The target, a glutaredoxin family protein from Nevskiaceae: MPAPGRTRLLLLSRPGCCLCDELEEDLLAEFGPGRFELERADVDSRPDWKQAYGLRIPVLLGESGQVLSEGRFDPERVGAALGASGAL

The starting antibody Fv: VH: QVQLVQSGAEVKKPGSSVKVSCKASGYTFTKSVISWVRQAPGQGLEYLGYIDPSSGSPNYNEKFKGRVTITADKSTSTAYMELSSLRSEDTAVYYCARGSYDSGNFGDLDVWGQGTMVTVSS VL: DVVMTQSPLSLPVTLGQPASISCRSSQSDLNLDLKEYLNWFQQRPGQSPRRLIYKVSNRASGVPDRFSGSGSGTDFTLKISRVEAEDVGVYYCMQNFLAPATFGQGTKLEIK

Predicted complex (target, then binder):
């Protein structure tokens, strides 16, 4: 029986991004730190991220690269992704 | 109040380069990207690219890659756009514009500079 | 690049009458959804552009409530409920969803 894993989430951001900080704060407030693992990454660190997301940060991505929030926190999409993580 | 003040008009010969400055005031320079947009006489708006002053990383419209260089100087709160290998088709008004992280719409161009006319003639 | 197409390109309007400007994404990707990344700008004669509408329908600070934006997917509209003399100028839509940001061709609004 596999142990339940935390869903890994990726927050594409930049230094000094106030809305990126707010998105992380909202995520933690809604779900707490135990429901997910969060990585923050600089959107400019990869050319493909820069092109696709450089105008859109903050962008929160799920494990499959699907967008779970952008601009502002989307508790419904994130909640669905966190609830589905153990179904398989 | 937020302002973007650009350098003055320039007349250039084909094959040369031009560097336009955009001095920001009234906000924290590193909290928003600066975008560059041009407008040829009687024509529409064309996006050139942006710079994030906090990271120093630019993003260029591929159409201009190799000819455009966008930079920022945090110590003077000034962004720059340099266009090389100028042609008559580059004659345009060049604008800088601010995107703001606070709007949640990175690159929404909420404040514009006054524009810098660049004329390329032989 | 995402191509933005405005219609009409020239819009003569009688003072006090409504005006409507269309902006469509016609990029080859038929499933392109700009979501909240559609903006409108006004450029009065001899001036820099100014932001009117952001995120499809939000009026920028200082923009009169006679201006409104709507739309979804690939089709967006700017409306002016009652045109005033100060509304003369060129109107541009812009998408900032995918880099590079791209503008429509502009719609020149004139009083007839």
């Amino acid at each position: 029986m596999p142990a339940p894993g935390r869903t890994r989430l990726l927050l594409l951001s930049r230094p000094g991004c106030c809305l990126c900080d707010e998105l992380e704060e909202d995520l933690l407030a809604e779900f707490g730190p135990g429901r997910f693992e969060l990585e923050r990454a600089d959107v400019d660190s990869r050319p493909d991220w820069k092109q696709a997301y450089g105008l859109r940060i903050p962008v929160l991505l799920g494990e499959s690269g699907q967008v779970l929030s952008e601009g502002r926190f989307d508790p419904e999409r994130v909640g669905a992704a966190l609830g589905a993580s153990g179904a398989l | 109040q937020v302002q973007l003040v650009q350098s003055g008009a320039e007349v250039k010969k084909p094959g040369s380069s031009v560097k336009v400055s955009c001095k920001a005031s009234g906000y924290t320079f590193t909290k928003s990207v600066i975008s560059w947009v041009r407008q040829a006489p009687g024509q529409g708006l064309e996006y050139l690219g942006y710079i994030d002053p906090s990271s120093g990383s630019p993003n260029y419209n591929e159409k201009f890659k190799g000819r455009v260089t966008i930079t920022a100087d945090k110590s003077t709160s000034t962004a720059y756009m340099e266009l090389s290998s100028l042609r008559s088709e580059d004659t345009a008004v060049y604008y800088c514009a601010r995107g703001s992280y606070d709007s949640g719409n990175f690159g929404d161009l909420d404040v514009w500079g006054q524009g810098t006319m660049v004329t390329v003639s032989s | 690049d995402v191509v933005m197409t405005q219609s009409p390109l020239s819009l003569p309007v009688t003072l006090g009458q409504p005006a409507s400007i269309s902006c469509r994404s016609s990029q080859s990707d038929l499933n392109l959804d700009l979501k909240e990344y559609l903006n409108w700008f006004q450029q009065r004669p001899g001036q820099s552009p100014r932001r009117l509408i952001y995120k499809v329908s939000n009026r920028a600070s200082g923009v009169p409530d006679r201006f409104s934006g709507s739309g979804s997917g690939t089709d967006f509209t700017l409306k002016i409920s009652r045109v005033e003399a100060e509304d003369v100028g060129v109107y541009y839509c812009m998408q900032n969803f995918l880099a590079p940001a791209t503008f429509g061709q502009g719609t020149k609004l004139e009083i007839k």

The site is mostly loop. Hydrophobic Leu55 and Ile57 flank Arg56, just beyond a helix carrying Lys50, Gln51 and Ala52. One charged patch comprises Arg14, Asp42 and Asp44, and another includes Glu22, Glu70 and Arg72, near Leu19.

Antibody residues are labelled heavy or light and numbered sequentially along each chain; all other residues are the target's. Every structure and binding effect here is computed, and none is measured.

With isoleucine in place of heavy Val33 and asparagine in place of light Tyr37, the antibody likely binds more loosely. Neither this design nor the starting one can be placed reliably on the target, so no contacts explain the difference. The starting sequence stays.

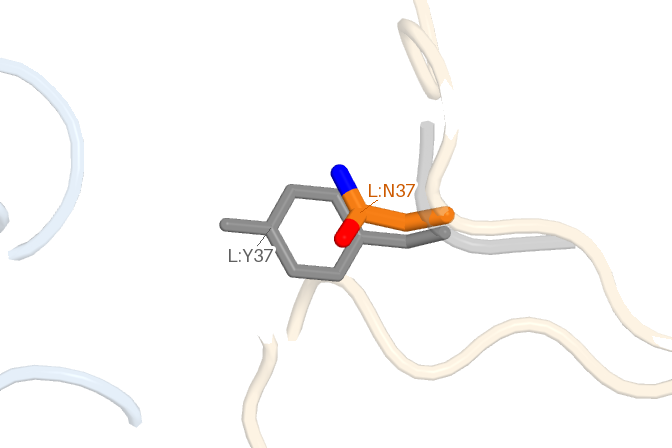
Asparagine in place of light Tyr37, with the old binder laid onto the new pose; old side chains are gray, new ones orange and target residues blue, though none is near enough to draw here. Here and below, any dashes link polar atoms that lie close in one sampled model; the text counts only contacts that most of the models share.

Arginine in place of heavy Ser57, glutamate in place of heavy Tyr101 and leucine in place of light Ala101 are expected to strengthen the complex greatly. A defined pose emerges. Heavy Arg57, in CDR-H2, forms salt bridges with Asp42 and Asp44 and lies against Pro15 and Arg14; the two acids presumably offset the repulsion between the arginines. Light Leu101, in CDR-L3, makes a hydrophobic contact with Leu55, while heavy Glu101 finds no lasting partner. The three mutations share the credit and carry forward as the best design so far.

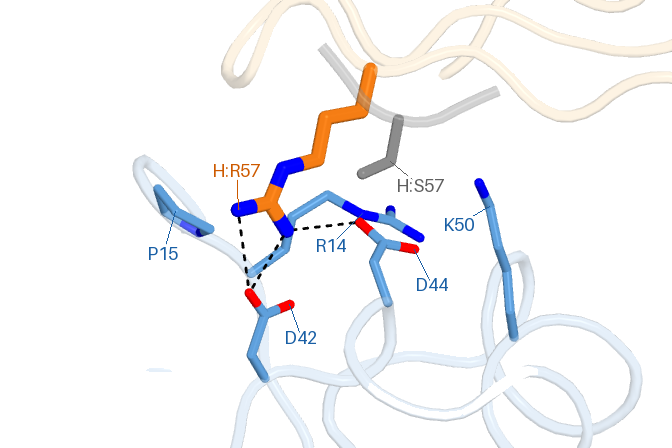
Arginine in place of heavy Ser57, with Arg14, Pro15, Asp42 and Asp44.

Introduced together, arginine in place of heavy Gly107 and glycine in place of light Tyr37 are a large predicted setback, and the pose becomes uncertain. The tyrosine, in CDR-L1, had hydrogen-bonded to Arg56 and Glu70, and glycine has no side chain to reach either. Heavy Gly107 had grazed Leu55, where a long, charged residue may fit poorly.

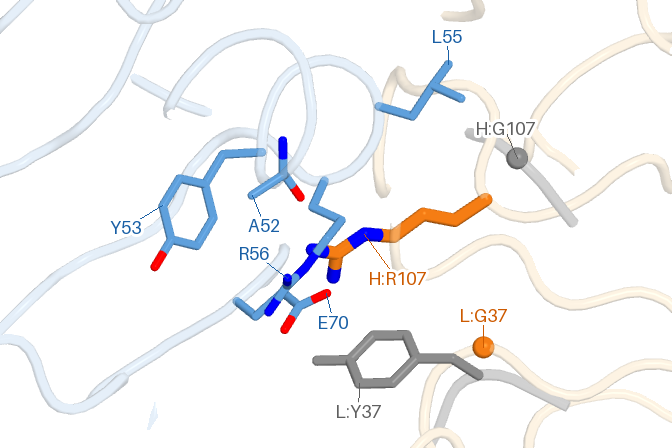
Arginine in place of heavy Gly107 and glycine in place of light Tyr37, laid onto the earlier pose near Leu55, Arg56 and Glu70.

Against the best design so far, asparagine in place of both heavy Arg57 and light Leu98 ranks far lower for predicted binding. No dependable pose remains. Short, neutral asparagine cannot reproduce the arginine's salt bridges, and is probably a poor substitute for the leucine that rested on Gln51 and Ala52.

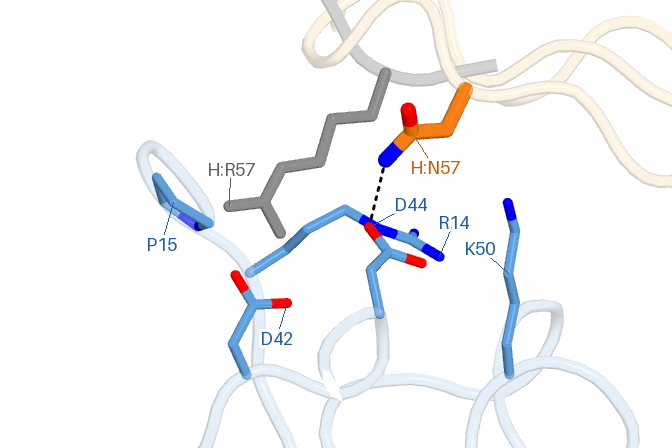
Asparagine in place of heavy Arg57, with Arg14, Asp42 and Asp44.

Modelled binding is badly impaired with lysine in place of heavy Arg57 and aspartate in place of light Ala99. Lysine still touches Arg14 but bridges neither acid, suggesting that charge alone cannot replace arginine's broad guanidinium group. Light Asp99 gains a salt bridge to Lys50, but the pose shifts, parting heavy Asp52 from Arg14 and heavy Val33 from Leu55.

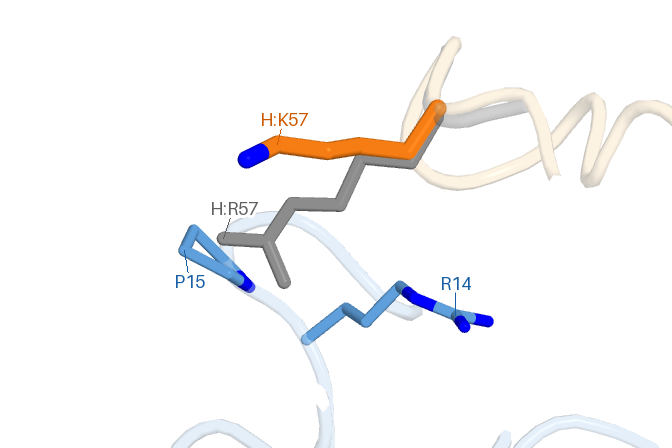
Lysine in place of heavy Arg57, with the old binder laid onto the new pose near Arg14 and Pro15.

With tryptophan in place of heavy Tyr50, threonine in place of heavy Asp52 and glutamate in place of heavy Asp102, the antibody likely binds much more loosely. The larger ring reaches Lys50 and Gly54 as well as Leu55, but threonine offers Arg14 a hydrogen bond where there was a salt bridge. Heavy Arg57 also stops packing against Arg14, and heavy position 102 stays unengaged. Leaving Arg14 without that countercharge may cost more than the added packing returns.

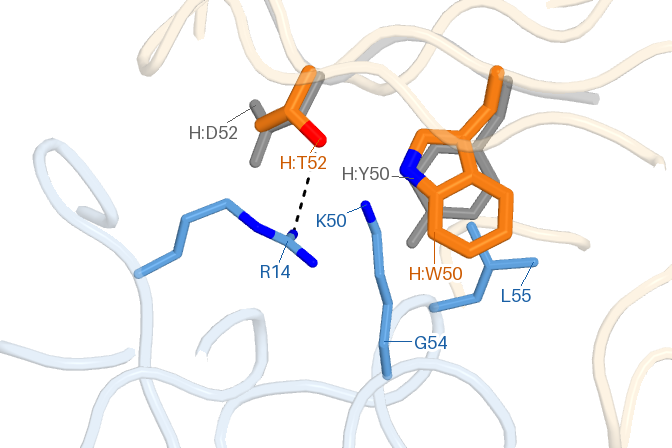
Tryptophan in place of heavy Tyr50 and threonine in place of heavy Asp52, with Arg14, Lys50, Gly54 and Leu55.

Tyrosine in place of heavy Asn105 and arginine in place of light Ala99 are expected to weaken the complex sharply. The asparagine had only brushed Leu55, Arg56 and Glu70, while the alanine's backbone hydrogen-bonded to Gln51. An arginine there could be repelled by Lys50, but this design has no reliable pose in which to check.

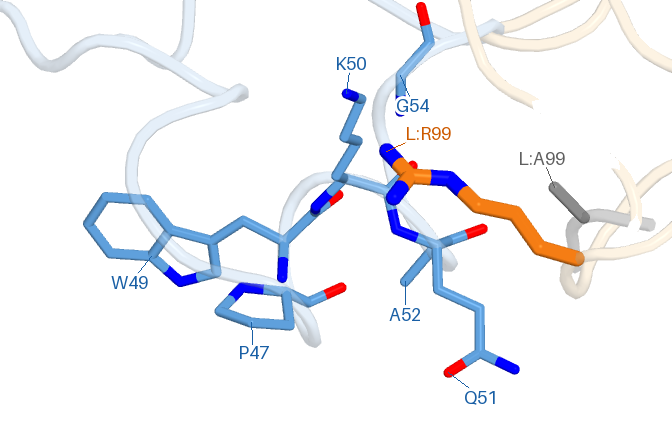
Arginine in place of light Ala99, laid onto the earlier pose near Lys50, Gln51 and Ala52.

In this antibody, isoleucine in place of heavy Gly104 and phenylalanine in place of light Leu98 are a major setback for computed binding. The local contacts do not explain it: isoleucine settles against Gly71, which glycine only skimmed, and phenylalanine still covers Gln51 and Ala52. The cost may lie farther off, where heavy Asp52 loses its salt bridge to Arg14 and heavy Val33 leaves Leu55, despite some new CDR-H3 packing.

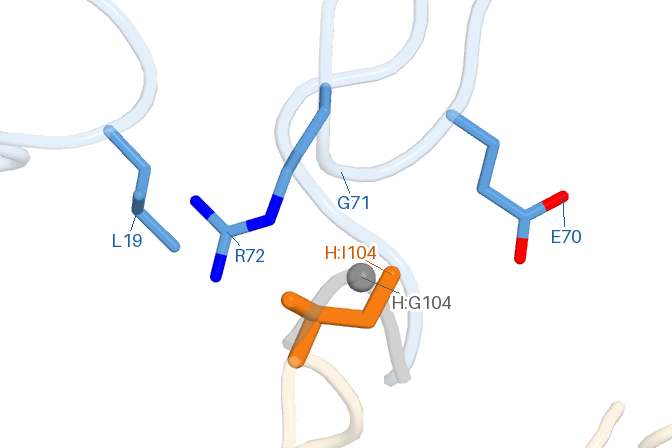
Isoleucine in place of heavy Gly104, with Leu19, Glu70, Gly71 and Arg72.

Compared with the best design so far, the one with alanine in place of light Glu36 and leucine in place of light Ala99 ranks higher for predicted binding. Light Leu99 keeps the backbone hydrogen bonds to Gln51 and adds packing against Gln51 and Leu55, plausibly outweighing a lost hydrogen bond from the heavy Pro58 backbone to Lys50. Light position 36 has no stable contact either way, though an indirect contribution is possible. Both mutations carry forward.

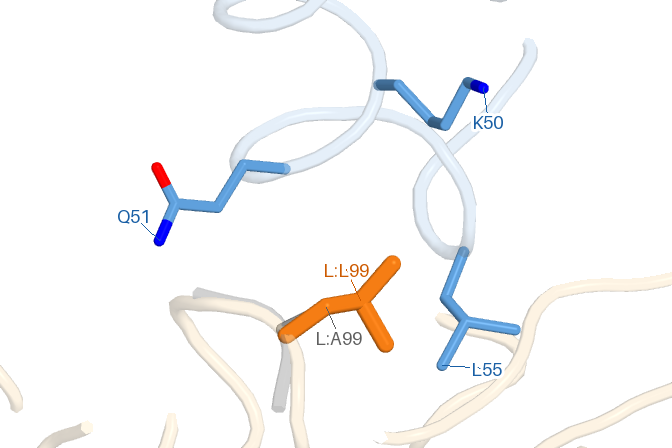
Leucine in place of light Ala99, with Lys50, Gln51 and Leu55.

Predicted binding suffers greatly with glutamine in place of heavy Asn59 and asparagine in place of light Leu99. Glutamine makes fuller contact with Lys50, but light Asn99 gives up Leu55 and some of the hydrogen bonding to Gln51. That fits a preference for a nonpolar side chain beside Leu55.

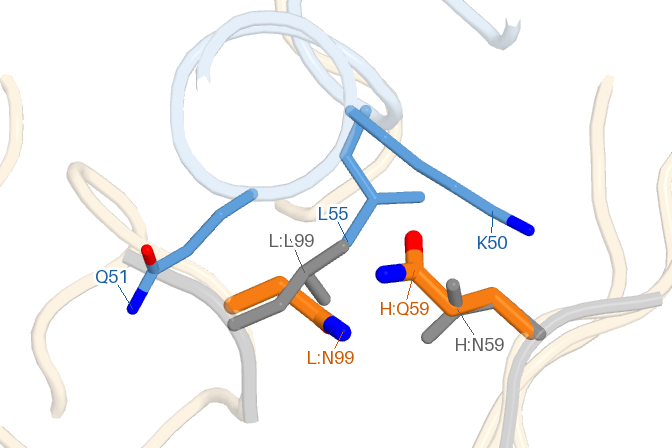
Asparagine in place of light Leu99 and glutamine in place of heavy Asn59, with Lys50, Gln51 and Leu55.

With asparagine in place of light Tyr37 and phenylalanine in place of light Leu101, the antibody likely binds far more loosely. The tyrosine ring that lay against Arg56 and Glu70 is gone, and phenylalanine may be too bulky for the leucine's seat on Leu55. The pose is unresolved, and the blame cannot be assigned to either.

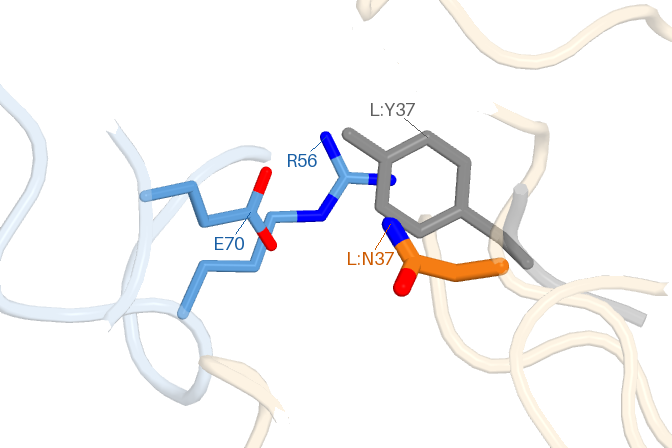
Asparagine in place of light Tyr37, with Arg56 and Glu70.

Valine in place of heavy Arg57, phenylalanine in place of light Lys35 and aspartate in place of light Leu98 are expected to weaken the complex severely, and leave no settled pose. Light Lys35 had no regular partner, so the likelier causes are valine's inability to pair with Asp42 and Asp44 and a charge where leucine met Gln51 and Ala52.

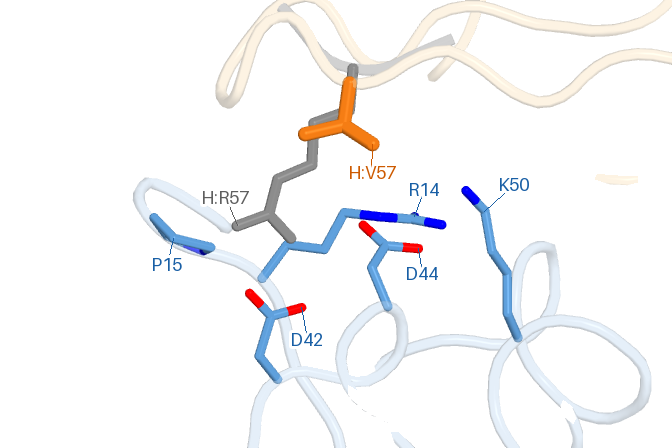
Valine in place of heavy Arg57, with Arg14, Asp42 and Asp44.

Introduced together, leucine in place of heavy Phe106 and arginine in place of light Leu101 are a predicted setback. Both positions still touch Leu55, and heavy Leu106 keeps the backbone hydrogen bond to it, although heavy Tyr50 loses its hydrogen bond to Arg14. A smaller hydrophobe and a charged group probably make poorer neighbours for Leu55.

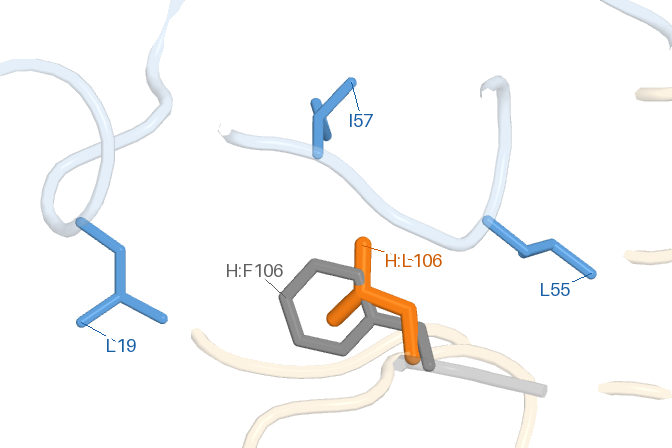
Leucine in place of heavy Phe106, with Leu19, Leu55 and Ile57.

The design with phenylalanine in place of heavy Val33, asparagine in place of heavy Arg57 and isoleucine in place of light Val56 ranks far below the best design so far for predicted binding. It cannot be placed with confidence. The partner of Asp42 and Asp44 is again missing, and phenylalanine may crowd Leu55 where heavy Val33 fitted. Light Val56 had no persistent contact to lose.

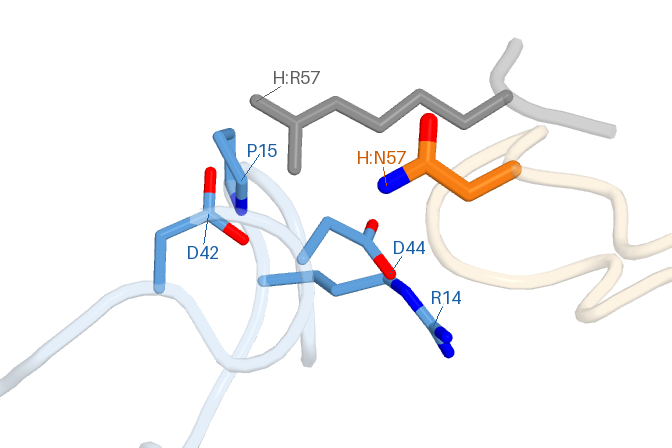
Asparagine in place of heavy Arg57, with Arg14, Pro15, Asp42 and Asp44.

Modelled binding improves with lysine in place of heavy Gly104 and asparagine in place of light Tyr37. Where glycine hardly reached the target, heavy Lys104 stretches along Leu19, Gly71 and Arg72 and forms a salt bridge with Glu22, despite the like charge of Arg72. Elsewhere in CDR-H3, heavy Phe106 meets Ile57, and the backbones of heavy Asp102 and heavy Gly107 hydrogen-bond to Arg72 and Leu55, respectively. Light Asn37 lets go of Arg56 but keeps a hydrogen bond to Glu70. The closer fit of CDR-H3 may explain the gain, though the two mutations are not tested apart. Both are kept.

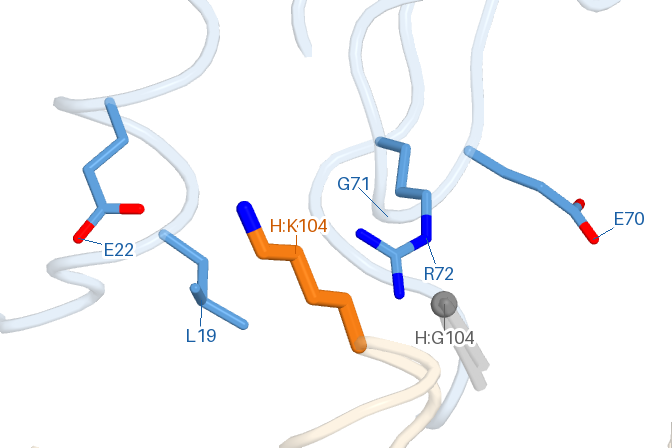
Lysine in place of heavy Gly104, with Leu19, Glu22, Gly71 and Arg72.

This is the best design overall: VH: QVQLVQSGAEVKKPGSSVKVSCKASGYTFTKSVISWVRQAPGQGLEYLGYIDPSSGRPNYNEKFKGRVTITADKSTSTAYMELSSLRSEDTAVYYCARGSEDSKNFGDLDVWGQGTMVTVSS VL: DVVMTQSPLSLPVTLGQPASISCRSSQSDLNLDLKANLNWFQQRPGQSPRRLIYKVSNRASGVPDRFSGSGSGTDFTLKISRVEAEDVGVYYCMQNFLLPLTFGQGTKLEIK

It is predicted to bind far better than the starting antibody, with moderate confidence in the modelled interface.

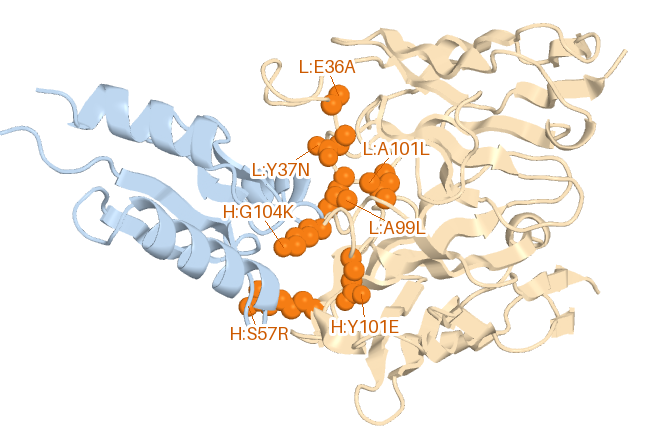
The whole final complex, with the target pale blue, the antibody pale orange and side chains that differ from the start as orange spheres.

Because the mutations come in groups, the preferences at single positions are inferences. The predictions favor a nonpolar collar around Leu55, built from heavy Val33, heavy Tyr50, heavy Phe106, light Leu99 and light Leu101 and secured by backbone hydrogen bonds to Leu55 and Gln51, with light Leu98 against the neighbouring helix. Around it they favor matched charges: arginine at heavy 57 for Asp42 and Asp44, aspartate at heavy 52 for Arg14, and lysine at heavy 104 for Glu22. Light 37 can do without its ring, at least alongside heavy Lys104 and with a hydrogen bond to Glu70 retained. They disfavor replacing heavy Arg57, even with lysine, putting polar or charged side chains at light 99 or light 101, and gaining packing at the expense of the salt bridge to Arg14.